The target is a Nudix hydrolase domain-containing protein from Reinekea.

Target sequence: MSKIHIVTWGNADYQLQWVLPEDIPKDSKITTAHGYCFKGDDLLVVENHRGFELPGGHLDPGEGYEAAFKREVLEEACVHVGSVVLLGYIRVEPMLKIFTSKYPAVSYMAFCSSVVKKEEEYSPVHECVSRKYISPMEIRVVHHHWYDIYEPSLLSAVA

Starting minibinder sequence: NNGAGLSKEELQAAIEKEAKKLIAKYQANPAALTDKDLKIAFDKLKAKVEKKVGDPKIIEEYLQLIRDRLEVIYEKYVLPDYQ

Predicted starting complex, target first:
Amino acid sequence: MSKIHIVTWGNADYQLQWVLPEDIPKDSKITTAHGYCFKGDDLLVVENHRGFELPGGHLDPGEGYEAAFKREVLEEACVHVGSVVLLGYIRVEPMLKIFTSKYPAVSYMAFCSSVVKKEEEYSPVHECVSRKYISPMEIRVVHHHWYDIYEPSLLSAVA
Amino acid sequence: NNGAGLSKEELQAAIEKEAKKLIAKYQANPAALTDKDLKIAFDKLKAKVEKKVGDPKIIEEYLQLIRDRLEVIYEKYVLPDYQ
């Protein structure tokens, strides 16, 4: 069983677990897509007001995680990527348990990998200010806040 | 003995008083309202119910009224954007 992590994100505490693609329940709510884009052996990161992070973001209505991942990479990094490999999910469960299960309490963040196919001149649509390539293991210190829950996705992406 | 020493009307008033405090905290500063504030409000209202109501069936009915109102606040003001 994967390790349980407790984090504070925004205004709430969450229980997080890394989950393999085959272990996600039917009709699970996938909310975001993020991931690892490689140019050769180098990893793409993007910079915003928080610092450096992996490209990614929320799915648009009706959008699947693969389309969201490609769209976010293009918007934030001005990069086109190839075929998308799903690495797994972070299962996100709010810690507050006083409510009935009327609304979905659990959501999933998809983590993907792909390769860089084409770079456009940097002109991002969002509040991103730069892109760069790093050695993949450098993300642990380059990232503005590297949580331990990200480790399985990194190890899977570089395996 | 209308089931308790705490009427449903009194409970709804207490729930709304707490709900208004939570919403006001959010309106003053959206970052200030957290899931811990909702837990505190729930526990306060639960304690009020349990002190005044003996019947477990009525207690559970009243706790569900509290949950229903706080869930609206949770969904609207506390659930964050993960990005």

All structures and binding effects described here are inferred by computation, not observed in experiments.

## Step 1: positions 82 and 83

What do the binder substitutions Y to F at position 82 and Q to Y at position 83 do to complex formation?

Result: Complex formation is predicted to be about the same, so the starting design remains the running best. The original loop residues only graze the target. F82 settles against the target's W9, V92 and M109, and Y83 against its E53, but together these contacts bring no clear benefit.

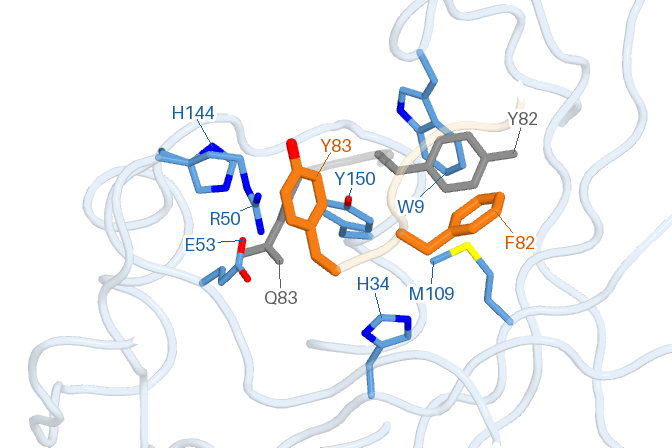
Positions 82 (Y to F) and 83 (Q to Y), with old side chains gray, new ones orange and target residues, including W9, E53 and M109, blue. The close-ups each come from a single predicted structure, whose polar contacts are dashed; the description keeps to bonds found in a majority of the models.

## Step 2: position 33

Does L to A at position 33 make the binder a weaker or stronger partner?

Result: Weaker, the prediction suggests. L33, in a loop, hydrogen-bonds to the target's N11 through its backbone, and the variant cannot be placed reliably. Alanine has the same backbone, so the contact alone does not explain the loss. Leucine may help hold the loop in shape.

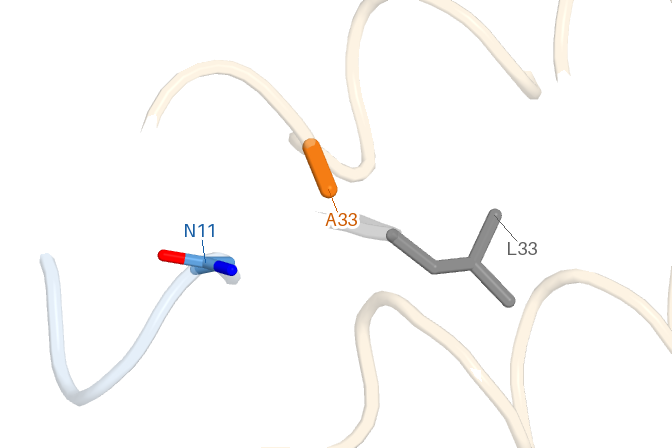
L to A at position 33, with the target's N11.

## Step 3: position 74

If built, would a variant with Y to D at position 74 beat the running best?

Result: Probably not; it is predicted to fall far short. Y74, on helix 3, rests against the target's L96 and F99. No dependable complex emerges with aspartate, whose short, charged side chain is probably a poor match for these hydrophobic neighbours.

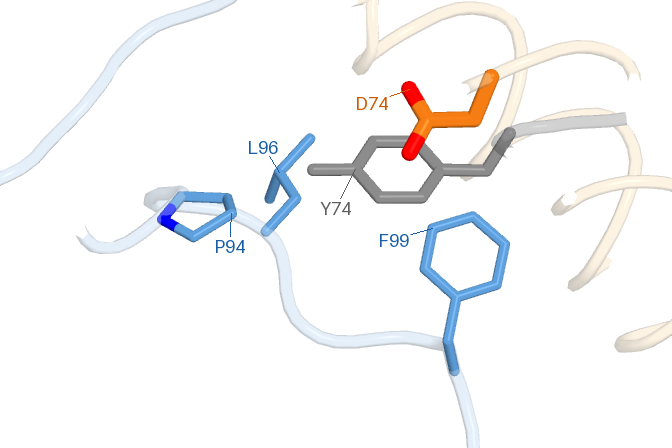
Y to D at position 74, with the target's P94, L96 and F99.

## Step 4: positions 35 and 67

Would D to E at position 35 with R to E at position 67 be a gain or a loss for binding?

Result: A large predicted loss. D35, on helix 2, hydrogen-bonds to the backbones of the target's N11 and D13 and touches its A12 and L96. R67, on helix 3, lies against the target's I98 and hydrogen-bonds to its backbone. The variant's placement is uncertain. Lengthening one side chain and reversing the other's charge could each do harm, and their effects cannot be separated.

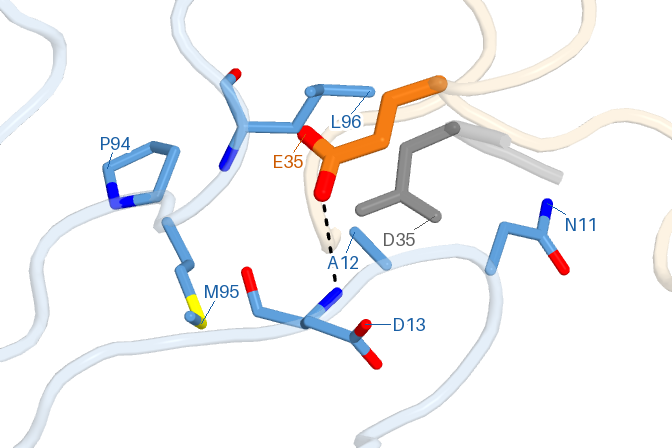
D to E at position 35, with the target's N11, A12, D13 and L96.

## Step 5: positions 71 and 77

How do E to Q at position 71 and Y to K at position 77 alter recognition of the target?

Result: Recognition is predicted to worsen greatly. On helix 3, E71 leans on the target's F99 and Y103, while Y77 only brushes its N11. The variant has no trustworthy binding position, and this step alone cannot assign blame to either substitution.

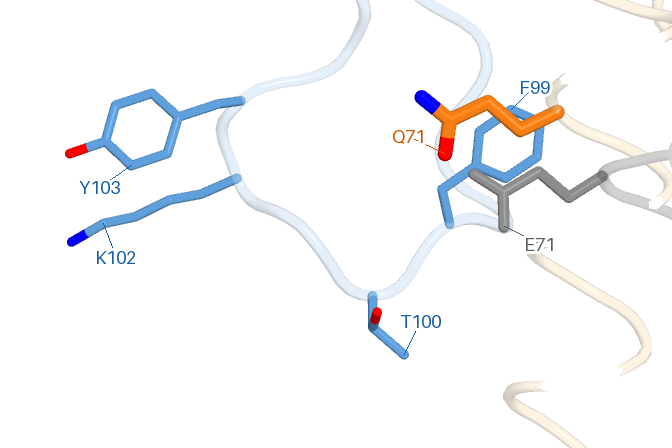
E to Q at position 71, with the target's F99 and Y103.

## Step 6: position 35

Could you tell me whether D to Y at position 35 improves affinity?

Result: No, predicted affinity drops sharply. Tyrosine removes the negative charge that D35 holds near the target's D13, yet no convincing complex forms. A bulky ring may be unable to reproduce aspartate's close, hydrogen-bonded fit beside the target's N11, A12 and D13.

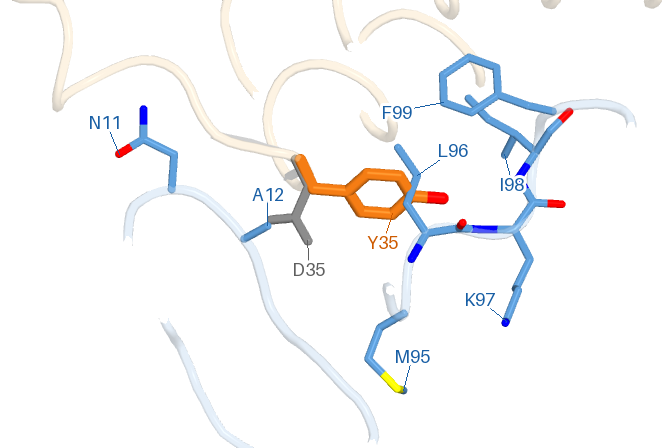
D to Y at position 35, with the target's N11, A12 and L96.

## Step 7: position 75

What does E to W at position 75 do to complex formation?

Result: It is predicted to leave complex formation about the same, and is not kept. E75, on helix 3, skims the target's Y103, whereas W75 meets its A105. Elsewhere, the binder's Q64 gains a hydrogen bond to the target's T100, and L79 and Y82 reach the target's P94 and M109, but P80 loses the target's Y14. The interface seems to rearrange without improving.

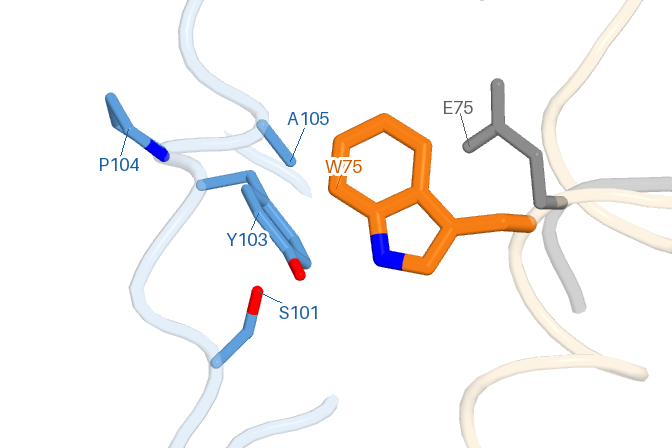
E to W at position 75, with the target's Y103, P104 and A105.

## Step 8: positions 33 and 38

With L to K at position 33 and L to G at position 38, is the binder a weaker or stronger partner?

Result: Much weaker, by prediction. L33 makes a backbone hydrogen bond to the target's N11, and L38, on helix 2, presses against its L96. How the variant would sit is unclear. Glycine removes a hydrophobic side chain and can loosen a helix, while lysine may unsettle the loop; either could be responsible.

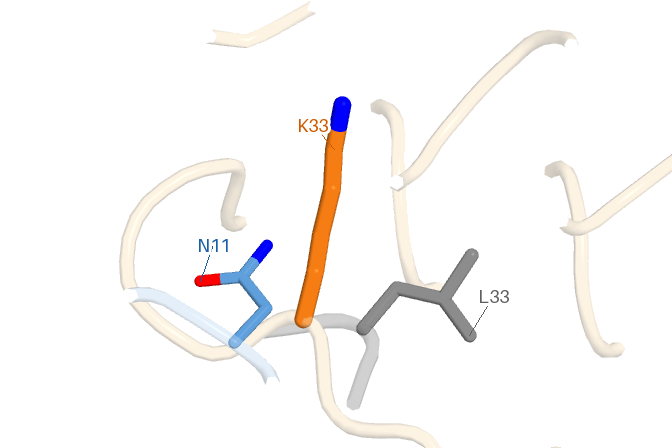
L to K at position 33, with the target's N11.

## Step 9: positions 31 and 80

Would a variant with A to D at position 31 and P to A at position 80 beat the running best?

Result: Most likely yes, according to the prediction, and it becomes the running best with both substitutions. Loop position 31 hardly reaches the target's N11 before or after. P80 lies against the target's W9 and Y14; A80 keeps the W9 contact and hydrogen-bonds to Y14 through its backbone. The binder's V78 also gains a backbone-to-backbone bond with the target's N11. Replacing proline frees a backbone NH and relaxes the loop, which may help, but neither substitution is tested alone.

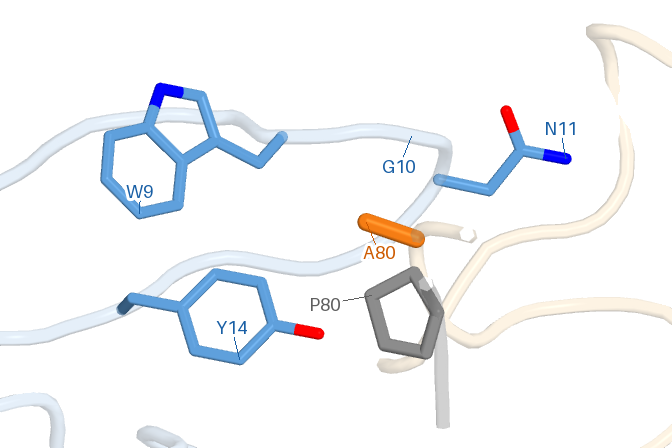
P to A at position 80, with the target's W9, N11 and Y14.

## Step 10: position 71

Would E to D at position 71 be a gain or a loss for binding?

Result: A predicted loss. Both residues touch the target's F99, and the binder's L79 now reaches the target's P94. However, the binder's K39 and A80 lose the target's I98 and W9, respectively, and V78 loses its backbone bond to the target's N11. The shorter side chain may shift how the binder sits.

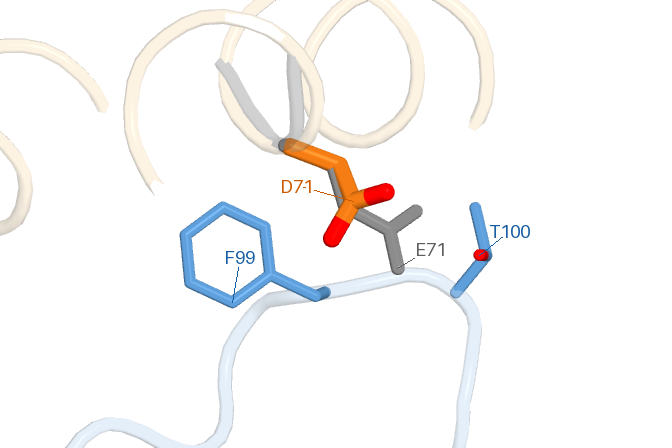
E to D at position 71, with the target's F99 and T100.

## Step 11: position 83

How does Q to F at position 83 alter recognition of the target?

Result: Predicted recognition is essentially unchanged, and the running best stays. Q83, the binder's last residue, makes only glancing contact with the target's H34 and H58. F83 nestles against the target's W9, V92 and M109, and the binder's A80 now leans on the target's Y14. The ring looks suited to this hydrophobic patch, so the contacts do not explain the lack of gain.

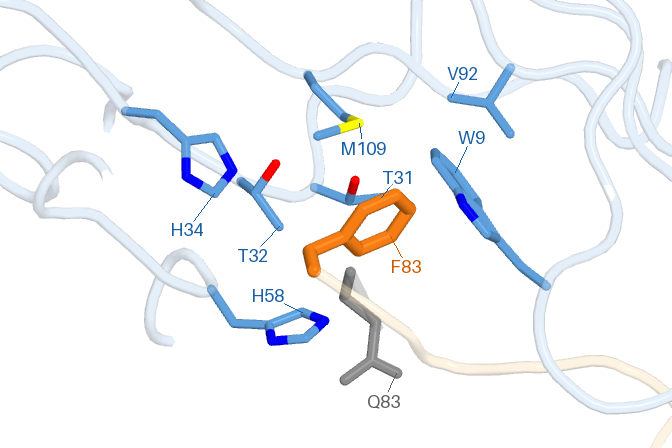
Q to F at position 83, with the target's W9, H58, V92 and M109.

## Step 12: position 70

Does L to Y at position 70 improve affinity?

Result: No, predicted affinity is about steady, so leucine stays. L70, on helix 3, sits against the target's F99, which Y70 scarcely reaches. The binder's L79 picks up the target's P94, while K39 loses the target's I98 and V78 its backbone bond to the target's N11. The larger ring seems tolerated but offers no advantage.

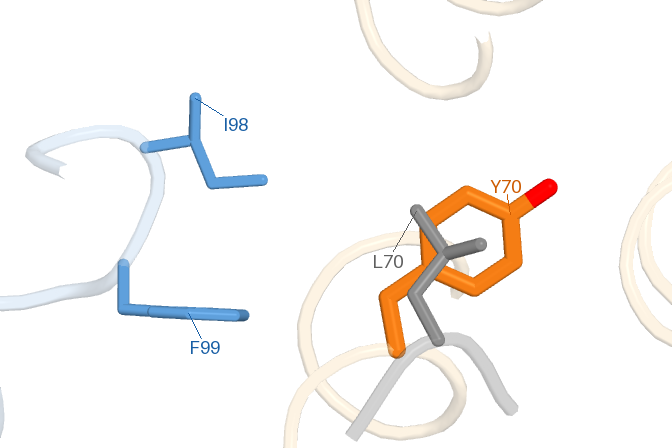
L to Y at position 70, with the target's I98 and F99.

## Step 13: position 71

What does E to Q at position 71, on its own, do to complex formation?

Result: Complex formation is predicted to be favoured, and Q71 joins the running best. Where E71 touches the target's F99, Q71 also touches its Y103. The binder's Y74 reaches the target's P104, and E75 hydrogen-bonds to the target's Y103. The binder's L70 trades the target's F99 for I98, while K39 loses the target's L96.

Glutamine keeps glutamate's length without its charge, which may suit these aromatic neighbours. This casts suspicion on the substitution at position 77 in step 5, although the binder has changed since then.

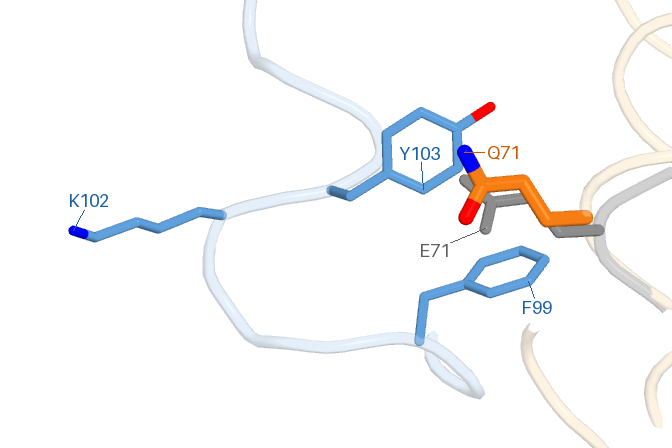
E to Q at position 71, with the target's F99, K102 and Y103.

## Step 14: position 83

With Q71 in place, does Q to F at position 83 make a weaker or stronger partner?

Result: Stronger, the prediction suggests, and F83 is carried into the running best. Q83 here touches and hydrogen-bonds to the target's H58. F83 bonds to H58 through its backbone and sets its ring among the target's W9, Y14, V92, S107 and M109. The same substitution makes little difference in step 11, so Q71 may seat the binder in a way that lets the ring fit more fully.

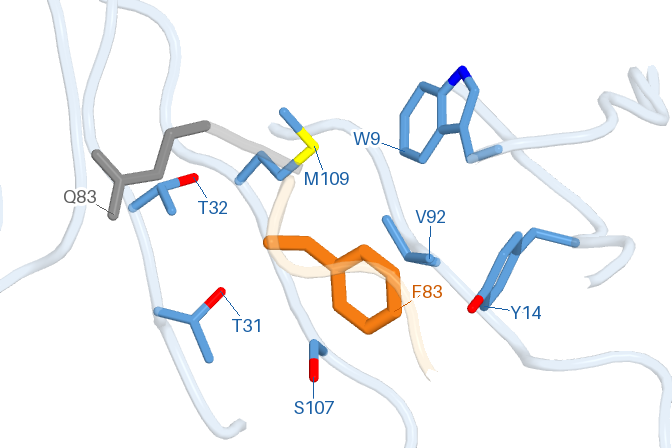
Q to F at position 83, with the target's W9, Y14, V92, S107 and M109.

## Step 15: position 74

If built, would a variant with Y to M at position 74 beat the running best?

Result: Probably not; it is expected to fall far short. Y74 now spans the target's L96, F99, Y103 and P104, whereas M74 keeps only L96 and F99. The binder's K39 regains the target's L96, L70 moves from the target's I98 to F99, and F83 loses the target's S107. Since both aspartate and methionine fare badly, this site probably needs a broad ring as well as hydrophobicity.

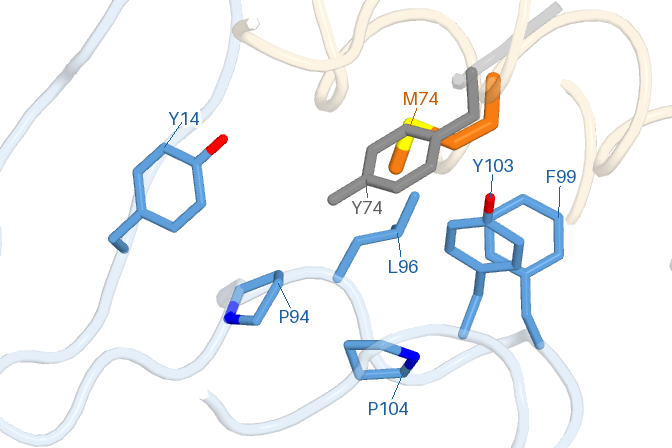
Y to M at position 74, with the target's L96, F99, Y103 and P104.

## Step 16: positions 67 and 71

Would R to Q at position 67 with Q to E at position 71 be a gain or a loss for binding?

Result: A large predicted loss. Like R67, Q67 hydrogen-bonds to the backbone of the target's I98 and touches its F99, but it no longer lies against I98. E71 keeps the target's F99 and gives up Y103. The binder's L70 again shifts from the target's I98 to F99, and F83 loses the target's S107. Undoing step 13 probably contributes, so the cost of replacing arginine is uncertain.

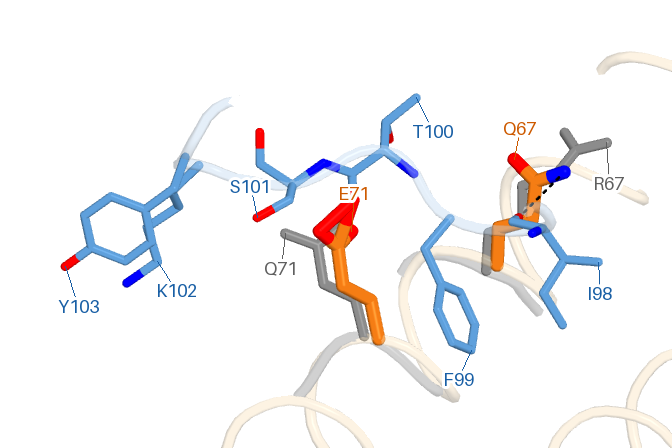
R to Q at position 67 and Q to E at position 71, with the target's I98, F99 and Y103.

## Step 17: position 35

How does D to N at position 35 alter recognition of the target?

Result: Recognition is predicted to worsen greatly. Asparagine is nearly the same size as aspartate and avoids the like charge near the target's D13, yet the variant finds no reliable placement. Size alone therefore cannot explain the preference for D35. Its short carboxylate may be specially suited to hydrogen bonding with the target's backbone here.

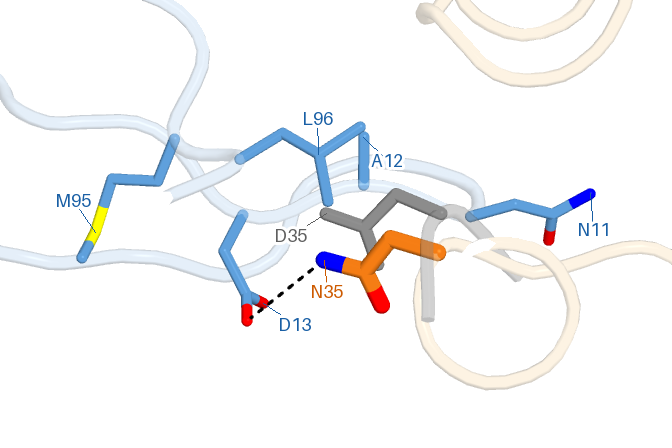
D to N at position 35, with the target's N11, A12 and D13.

## The overall best design

The overall best comes from step 14 and carries A to D at position 31, E to Q at position 71, P to A at position 80 and Q to F at position 83. It is predicted to bind far better than the starting design, with a confidently modelled interface.

Final sequence: NNGAGLSKEELQAAIEKEAKKLIAKYQANPDALTDKDLKIAFDKLKAKVEKKVGDPKIIEEYLQLIRDRLQVIYEKYVLADYF

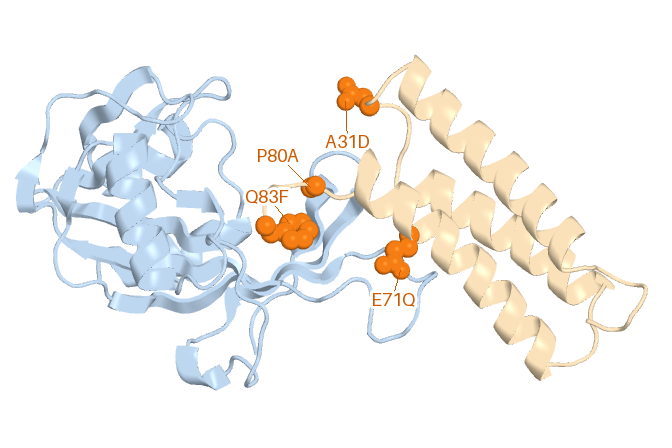
The whole final complex, with the target pale blue, the binder pale orange and side chains that differ from the start as orange spheres.

## What does this target want from a binder?

Around the target's N11 to D13, the predictions favour precise polar contacts: backbone hydrogen bonds from the binder's P30, L33 and D35, and a salt bridge from K36. Aspartate is preferred at position 35 despite the nearby like charge, and leucine at position 33.

Along the target's loop from L96 to P104, they favour a tyrosine ring at binder position 74 and neutral glutamine at position 71. The binder's L38, K39, F42, R67 and L70 cover the target's L96, I98 and F99, and E75 hydrogen-bonds to its Y103. R67 and L38 look worth keeping, though each is changed only alongside another residue.

At the target's W9, Y14, V92 and M109, they favour phenylalanine at binder position 83, given Q71. Alanine at position 80, tested only with D31, adds a backbone hydrogen bond.

The predictions argue against replacing D35, shrinking L33, removing the ring at position 74 or placing an acid at position 71. Larger aromatic side chains at positions 70 and 75 bring no predicted gain.